Target, a spore coat protein U domain-containing protein from Gammaproteobacteria: MAKTTSLLQGIAVALLGSLAASPQQATAAVIADHSGTICKNYNASDVSYIDYYSNGTVSKKSTSTLVVCPLARNTSGVNGAYVYVDLSHSGTLATTCTAYSYSYTGVLKASGSKTFTGSGFGELSISLVGAGKSDAWSNYSVICTIPGGSAARVLGVALLEQ

Starting design, a 91-residue minibinder: QSLPTRLRETFRRMRFVQALIVNGLNVLFYDGDWPKRILAELAAAGEVNESTKSISPSAVAKLQAKLRELEAEFAEVARQLQEERARQQQQ

The predicted pose of the binder on its target:
């Protein structure tokens, strides 16, 4: 089942610590990954409850907290995207996230919502796929209601554009 | 399977395999049969330790090779989808 491996991939594997090129760089434009530290408090009153770590964002508030995360795009495609949210829970908890696609003028083009219930690492996959669910200059965001008490961390957010 | 479906599935498999390499058996639950099949194969080969939630170095090496295969498949599917979209725009 192996696909053809390019000469550039072979060269990159031979250069330890300097992976300059691979076939995936030419085609990886449809993926955009962002650290969860890009997320911020949704409500201004929550600003003091948000802790930022090198691997993500938590809320130390005693109750659930809304955080919002922007997702920059690598393409100008118009067929929408899957939005992924990677989460860590330090116990059996629930995080609900809603993803959005907006025109650059602020008009909603698509939204969708998913909940991760469980412990440990989890990944939400939220579909905003379809014709017209993005345009060349539209932008994406996600808003999550995360458990407080530093019990949930948004590790990262990602797009897979269609 | 359609190209968009193959793109999504290959992406999900890459993310699962990378998470397994980095985290071992610590809480990786994805929908579908493919992740379960991978875990069952590792268990049958004696490559897992449930008490430490770890996988063997041999399993890590196999998973790294699998990841490279998936990356090549993803790149090819993405390339084909981009070509299809470009042809549609020229009509």
């Amino acid at each position: 089942m192996a696909k053809t491996t390019s000469l550039l991939q072979g060269i990159a594997v031979a250069l330890l610590g300097s992976l300059a090129a691979s076939p995936q760089q030419a085609t990886a434009a449809v993926i955009a990954d962002h650290s969860g530290t890009i997320c911020k408090n949704y409500n201004a009153s929550d600003v003091s409850y948000i802790d930022y770590y090198s691997n993500g964002t938590v809320s130390k508030k005693s109750t659930s907290t809304l955080v919002v995360c922007p997702l920059a795009r690598n393409t100008s495609g118009v067929n929408g995207a899957y939005v992924y949210v990677d989460l860590s829970h330090s116990g059996t908890l629930a995080t609900t996230c809603t993803a959005y696609s907006y025109s650059y003028t602020g008009v909603l083009k698509a939204s969708g919502s998913k909940t991760f219930t469980g412990s440990g690492f989890g990944e939400l996959s939220i579909s905003l796929v379809g014709a017209g669910k993005s345009d060349a200059w539209s932008n994406y965001s996600v808003i999550c209601t995360i458990p407080g008490g530093s019990a949930a961390r948004v590790l990262g957010v990602a797009l897979l554009e269609q | 399977q359609s190209l968009p479906t193959r793109l999504r599935e290959t992406f999900r498999r890459m993310r699962f395999v990378q998470a397994l390499i980095v985290n071992g058996l610590n809480v990786l639950f994805y929908d579908g049969d493919w992740p379960k099949r991978i875990l069952a194969e590792l268990a049958a080969a004696g490559e897992v330790n449930e008490s430490t939630k770890s996988i063997s170095p041999s399993a890590v090496a196999k998973l790294q090779a699998k990841l490279r295969e998936l990356e090549a498949e993803f790149a090819e599917v993405a390339r084909q989808l981009q070509e299809e979209r470009a042809r549609q725009q020229q009509q």

The site combines a hydrophobic patch with an acidic cluster. Binder Leu7 and Phe11 in helix 1 and Phe74 in helix 3 cover the patch, formed by target Val30, Ile31, Tyr84 and Leu160. Binder Arg15 makes salt bridges to the cluster, target Asp33, Asp86 and Glu123. All structures and binding effects here are predictions, not measurements. Each round edits the parent, meaning the best design so far, and edits carry forward only when computed binding goes up.

Round 1 makes Met14Phe/Ala75Lys. Met14 in helix 1 has no regular partner on the target, and Ala75 in helix 3 grazes target Pro23 and Thr27. Computed binding goes down sharply. The variant cannot be placed reliably, so there are no new contacts to read. A long, charged lysine may fit poorly against the target helix, or the phenylalanine may disturb the binder's own packing.

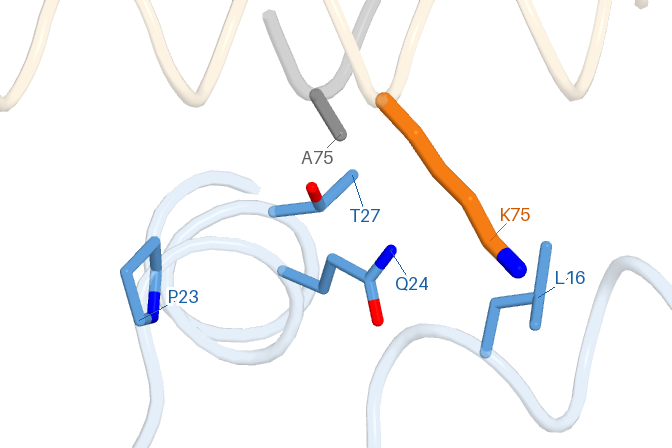
Ala75Lys beside target Pro23 and Thr27, with the old side chain gray, the new one orange and target residues blue. These views use one predicted model apiece and draw its polar contacts as dashes; the text counts only contacts that most of the models share.

Round 2, Arg68Lys/Glu73Asn, changes two helix 3 residues that make no lasting contact with the target. Computed binding goes down, and the binding mode becomes uncertain. Contacts do not explain this, although asparagine favors a helix less than glutamate does.

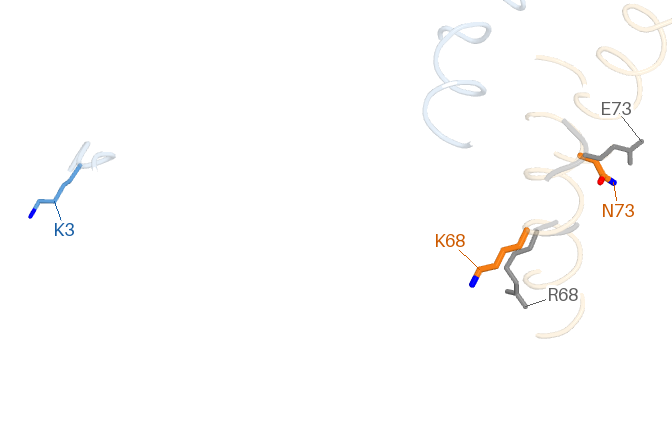
Arg68Lys and Glu73Asn, shown with target Lys3.

Round 3 tries Arg6Val/Leu7Thr/Arg85Asn. In helix 1, Arg6 has no steady target partner and Leu7 rests on target Leu160, while Arg85 in helix 3 hydrogen-bonds to the backbone of target Gln162. Computed binding goes far down, leaving no dependable model of the complex. Threonine probably covers target Leu160 poorly, and asparagine may lack arginine's reach. Adjacent β-branched residues could also weaken helix 1.

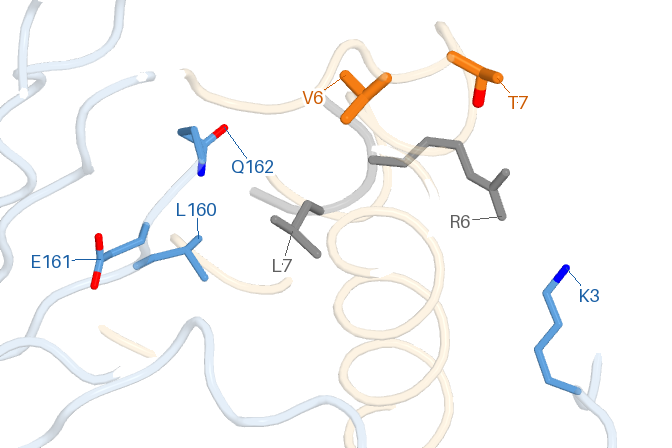
Leu7Thr and Arg6Val overlaid on the parent's pose, near target Leu160, Glu161 and Gln162.

In round 4, Glu71Asp/Arg85Pro alters helix 3 at Glu71, which does not engage the target, and again at the arginine bonded to target Gln162. Computed binding goes down steeply. No convincing pose emerges. Proline cannot supply that hydrogen bond, and both new residues are poor helix formers, so the helix itself may suffer.

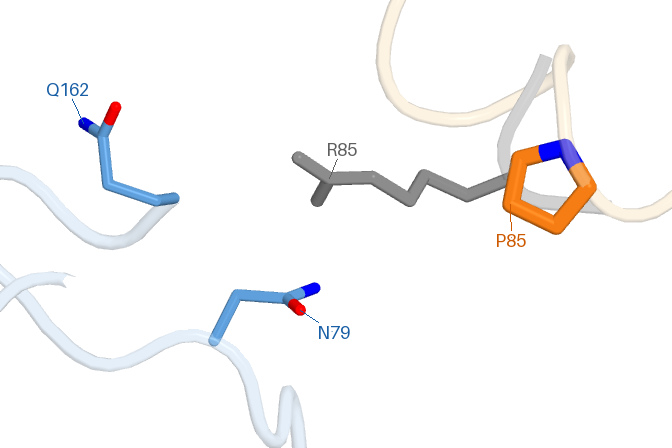
Arg85Pro overlaid on the parent's pose, with target Asn79 and Gln162.

Round 5 makes Arg8Gln/Leu28Thr. Arg8 in helix 1 lies against target Tyr82, and Leu28 in the binder's first strand only brushes target Phe121. Computed binding goes up, and this variant becomes the parent. Gln8 keeps the contact with target Tyr82, but the binder shifts position. Thr28 now sits against target Phe116, hydrogen-bonds to the backbone of target Ser119 and pairs backbone to backbone with target Phe121, whose ring also gains contact with binder Val27. Threonine favors strands and may help this segment align with the target's strand, though the two edits are not tested separately.

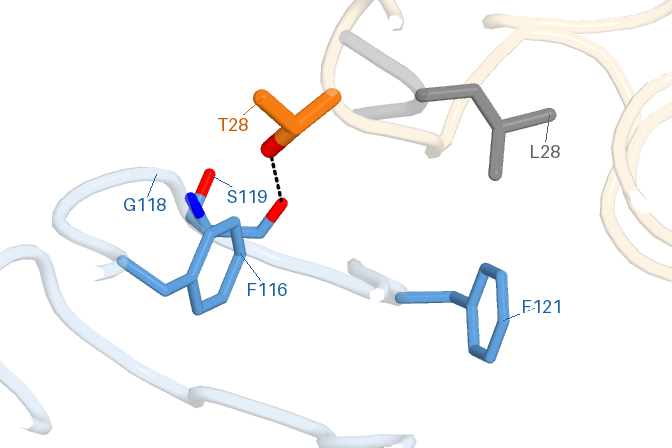
Leu28Thr with target Phe116, Ser119 and Phe121, the earlier binder overlaid on the variant's pose.

Round 6 brings Arg12Gln/Tyr30Val/Val60Arg. Arg12 in helix 1 touches target Tyr84 and Ser125 and forms a salt bridge with target Glu123. Tyr30, just past the strand, has lost its initial contacts with target Phe121 and Glu123 in the shifted pose, and Val60 in helix 3 has no target partner. Computed binding goes up, so all three edits carry forward.

Binder Val30 nestles against target Phe116 and Leu124 and forms a backbone hydrogen bond with target Glu123, while binder Asp31 gains a salt bridge to target Lys114. Gln12 merely skims target Ser125, and Arg60 stays unengaged. A compact valine plausibly lets the strand pairing extend, outweighing the lost Arg12 contacts.

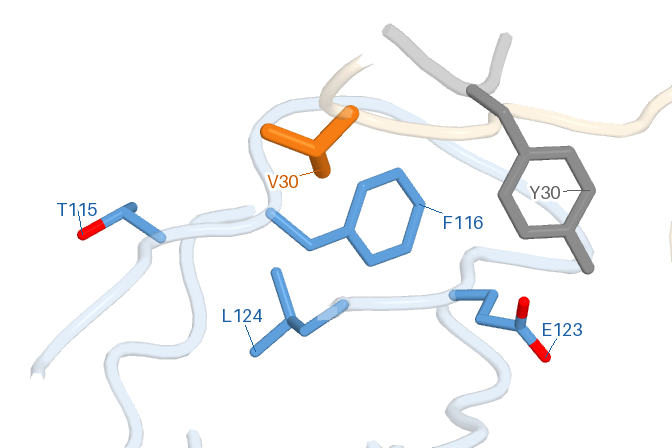
Tyr30Val with target Phe116, Glu123 and Leu124, the earlier binder overlaid on the variant's pose.

Round 7 is Phe11Ile/Asn26Leu/Arg85Gln. Phe11 sits among target Ile31, Tyr84 and Leu160, and loop residue Asn26 pairs its backbone with target Phe121. Arg85 contacts target Asn79 as well as Gln162. Computed binding goes down by a wide margin, with no trustworthy pose. Isoleucine may not fill the space of the aromatic ring, and leucine may disfavor the loop shape that leads into the strand.

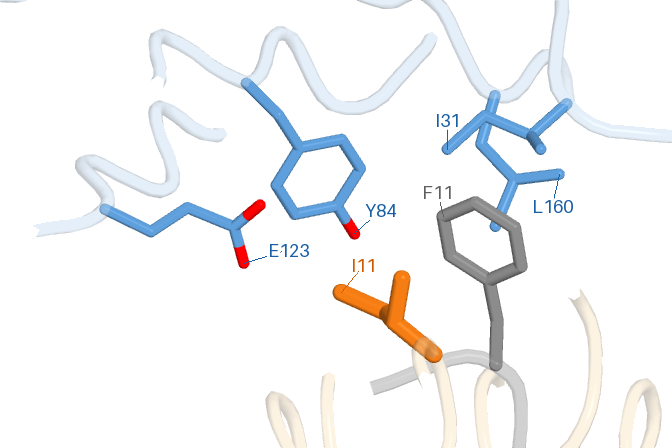
Phe11Ile among target Ile31, Tyr84 and Leu160.

Round 8 tests Val30Gln/Asp31Glu/Phe74Leu. Binder Val30 lies on target Phe116 and Leu124, Asp31 pairs with target Lys114, and Phe74 spans target Thr27, Val30, Ile31 and Leu160. Computed binding goes down. Gln30 makes only glancing contacts and loses the backbone bond to target Glu123. Glu31 preserves the salt bridge, but Leu74 reaches only target Thr27. Thinner hydrophobic packing in two parts of the interface is the likely cost.

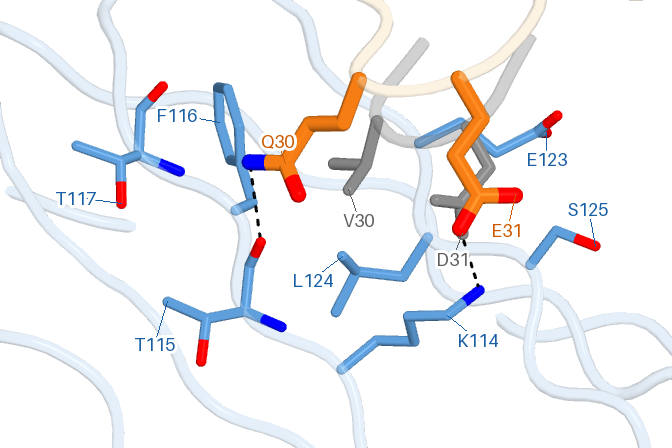
Val30Gln and Asp31Glu beside target Lys114, Phe116, Glu123 and Leu124.

Round 9 makes Phe11Tyr/Gln12Leu/Thr28Ile. Phe11 occupies the hydrophobic patch, and Gln12 lightly touches target Ser125. Thr28 meets target Phe116 and by now pairs its backbone with target Phe121 and Glu123. Computed binding goes down heavily, and the binder's placement is unresolved. Tyrosine may bury a hydroxyl without a partner. Isoleucine suits strands as threonine does, so any penalty there more likely comes from extra bulk or the missing hydroxyl.

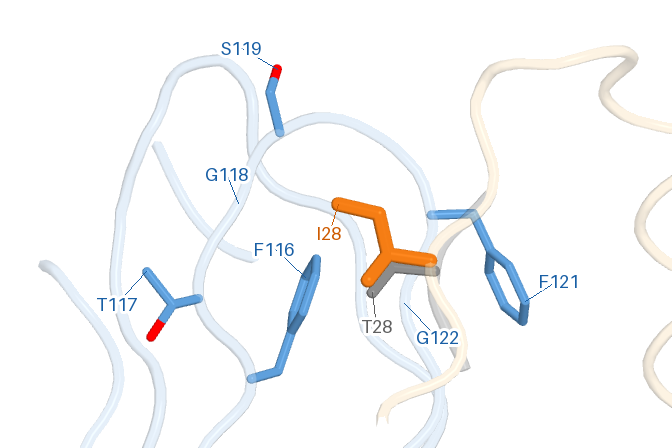
Thr28Ile beside target Phe116, Ser119 and Phe121.

In round 10, Phe29Asp/Ala75Glu replaces a strand residue lying against target Phe121 and Glu123, and the alanine now resting on target Pro23. Computed binding goes sharply down. Without a reliable pose the cause is uncertain, but Asp29 would remove an aromatic surface and put negative charge near target Glu123. Glu75 may also crowd the target helix.

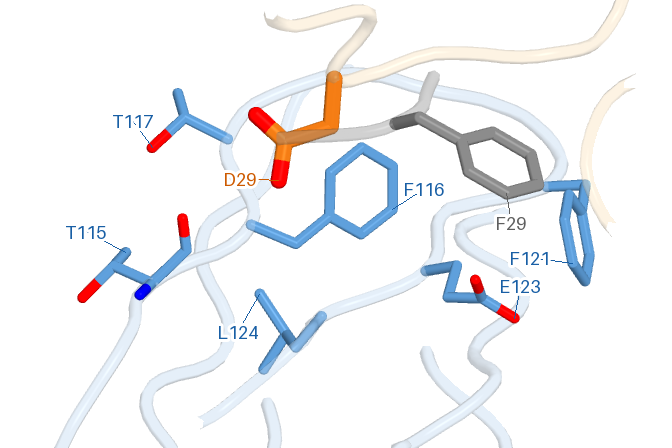
Phe29Asp overlaid on the parent's pose, with target Phe116, Phe121 and Glu123.

Round 11 tries Pro4Asp/Ala75Met. Pro4, early in helix 1, grazes target Gln162, and Ala75 contacts target Pro23. Here computed binding goes down. Asp4 keeps the faint contact, whereas Met75 leaves target Pro23 and only brushes target Thr27. Binder Val30 also loses its packing against target Phe116. A larger residue at 75 may nudge the whole binder, which would fit the earlier lysine and glutamate variants, although each includes another edit.

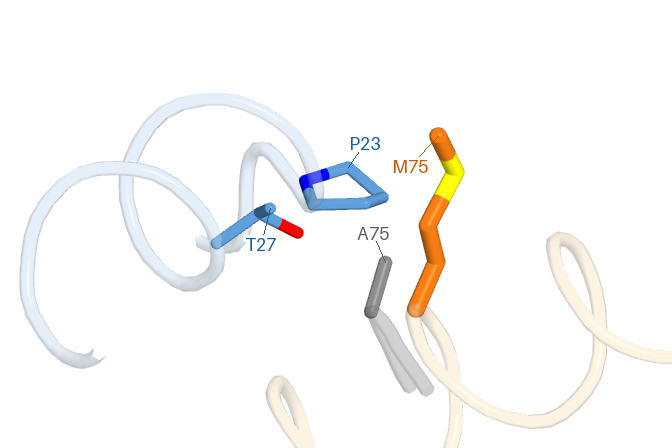
Ala75Met beside target Pro23 and Thr27.

Round 12 combines Leu7Met/Val27Ile/Arg85Leu. Leu7 touches target Leu160, Val27 touches target Phe121, and Arg85 reaches target Asn79 and Gln162. Against the parent, computed binding goes down. Met7 and Ile27 retain their partners, but Leu85 has none. Losing the arginine's contacts is the most visible explanation, though the other two side chains could also fit less well.

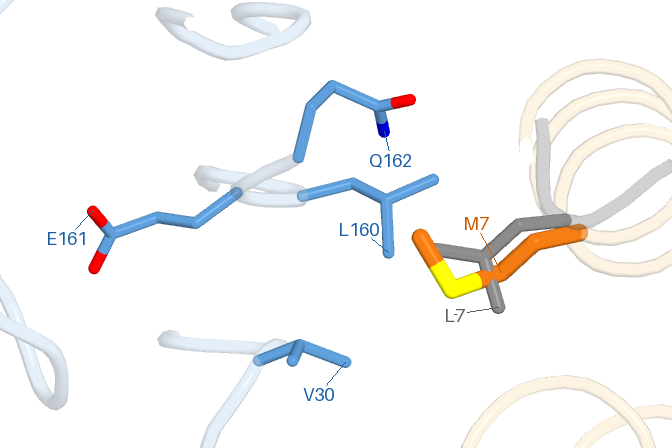
Leu7Met near target Val30, Leu160 and Gln162.

Round 13 makes Ile21Leu/Asn23Tyr near the end of helix 1. Ile21 has no persistent target contact, and Asn23 just reaches target Phe121. Computed binding goes up, making this the new parent. Leu21 remains outside the interface, while Tyr23 packs against target Phe121. Added ring-to-ring contact is the probable benefit, though Leu21 could contribute within the binder. Binder Arg85 loses its hydrogen bond to target Gln162, suggesting that this bond is dispensable here.

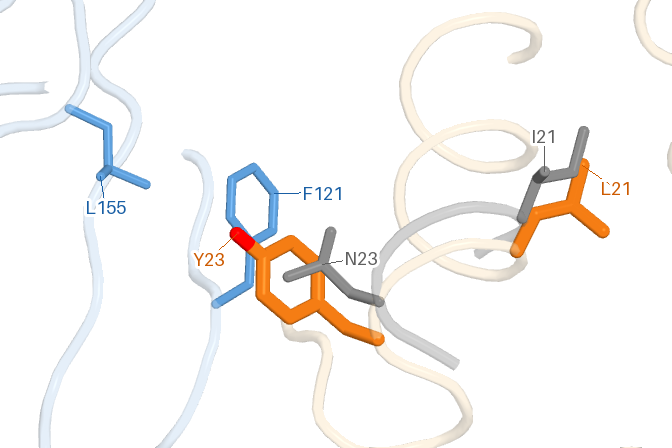
Asn23Tyr and Ile21Leu, with target Phe121 and Leu155.

Round 14, Pro35Arg/Glu69Gln, edits helix 2 and helix 3, respectively, at positions without stable target contacts. Computed binding goes a long way down. Neither new residue engages the target, and binder Gln12 even gains contact with target Tyr84, so the contacts leave the drop unexplained. Pro35 might help shape the chain just after the paired strand.

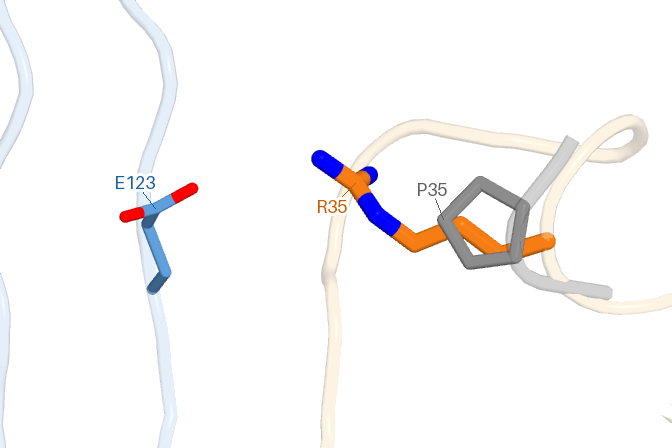
Pro35Arg, shown with target Glu123.

Round 15 tests Ala19Phe/Tyr23Val/Asp31Glu. Ala19 and Tyr23 both face target Phe121 from helix 1, and Asp31 forms the salt bridge with target Lys114. Computed binding goes down steeply, and no clear binding mode remains. Phenylalanine may be too large at 19, while valine removes the ring at 23. Glu31 keeps its salt bridge in round 8, making it a less obvious suspect without clearing it.

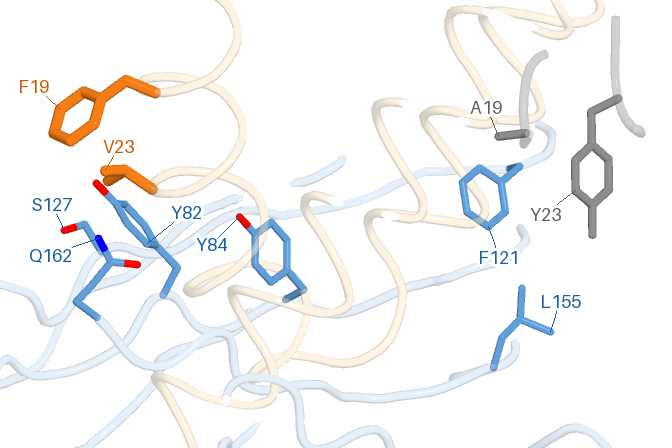
Tyr23Val and Ala19Phe overlaid on the parent's pose, with target Tyr84, Phe121 and Leu155.

Round 16 makes Phe11Leu/Tyr23Leu, replacing the ring among target Ile31, Tyr84 and Leu160 and the ring against target Phe121. Computed binding goes far down. The complex cannot be modelled with confidence. Since leucine is also hydrophobic, the size or flat shape of an aromatic ring probably matters in at least one of these positions.

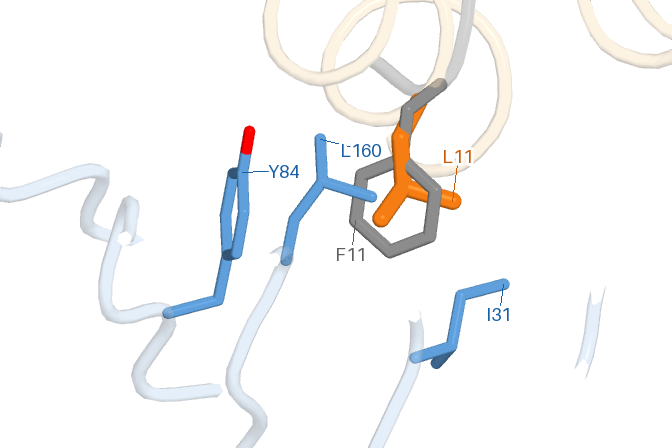
Phe11Leu overlaid on the parent's pose, among target Ile31, Tyr84 and Leu160.

The best design overall is the one from round 13: QSLPTRLQETFQRMRFVQALLVYGLNVTFVDGDWPKRILAELAAAGEVNESTKSISPSARAKLQAKLRELEAEFAEVARQLQEERARQQQQ

It carries Arg8Gln/Arg12Gln/Ile21Leu/Asn23Tyr/Leu28Thr/Tyr30Val/Val60Arg. Its computed binding is far above that of the starting design, and its interface is predicted with confidence.

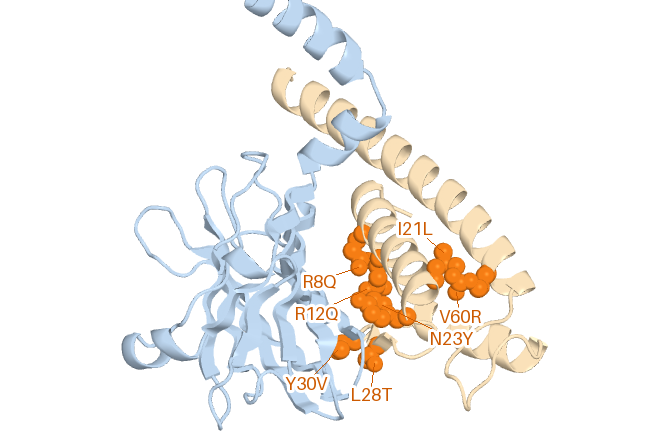
The whole final complex, with the target pale blue, the binder pale orange and side chains that differ from the start as orange spheres.

The predictions favor a binder that covers the hydrophobic patch with helices while pairing a strand with the backbone of target Phe121 and Glu123. On the helices, that means phenylalanines at 11 and 74, leucine at 7 and a small residue at 75. Binder Arg15 complements the acidic cluster, although no edit tests it. In and beside the strand, the favored pattern is Val27, Thr28, an aromatic residue at 29, a compact hydrophobic one at 30, and an acid at 31 for target Lys114. A small Ala19 and an aromatic Tyr23 on the binder complete the cover over target Phe121.

The predictions disfavor trading these aromatic rings for smaller side chains, adding polarity at binder positions 11, 29 or 30, and adding bulk at 19, 28 or 75. They also caution against poor helix formers within helices, and against assuming that residues outside the interface are free to change. Because every round combines edits, these preferences for single positions remain inferences.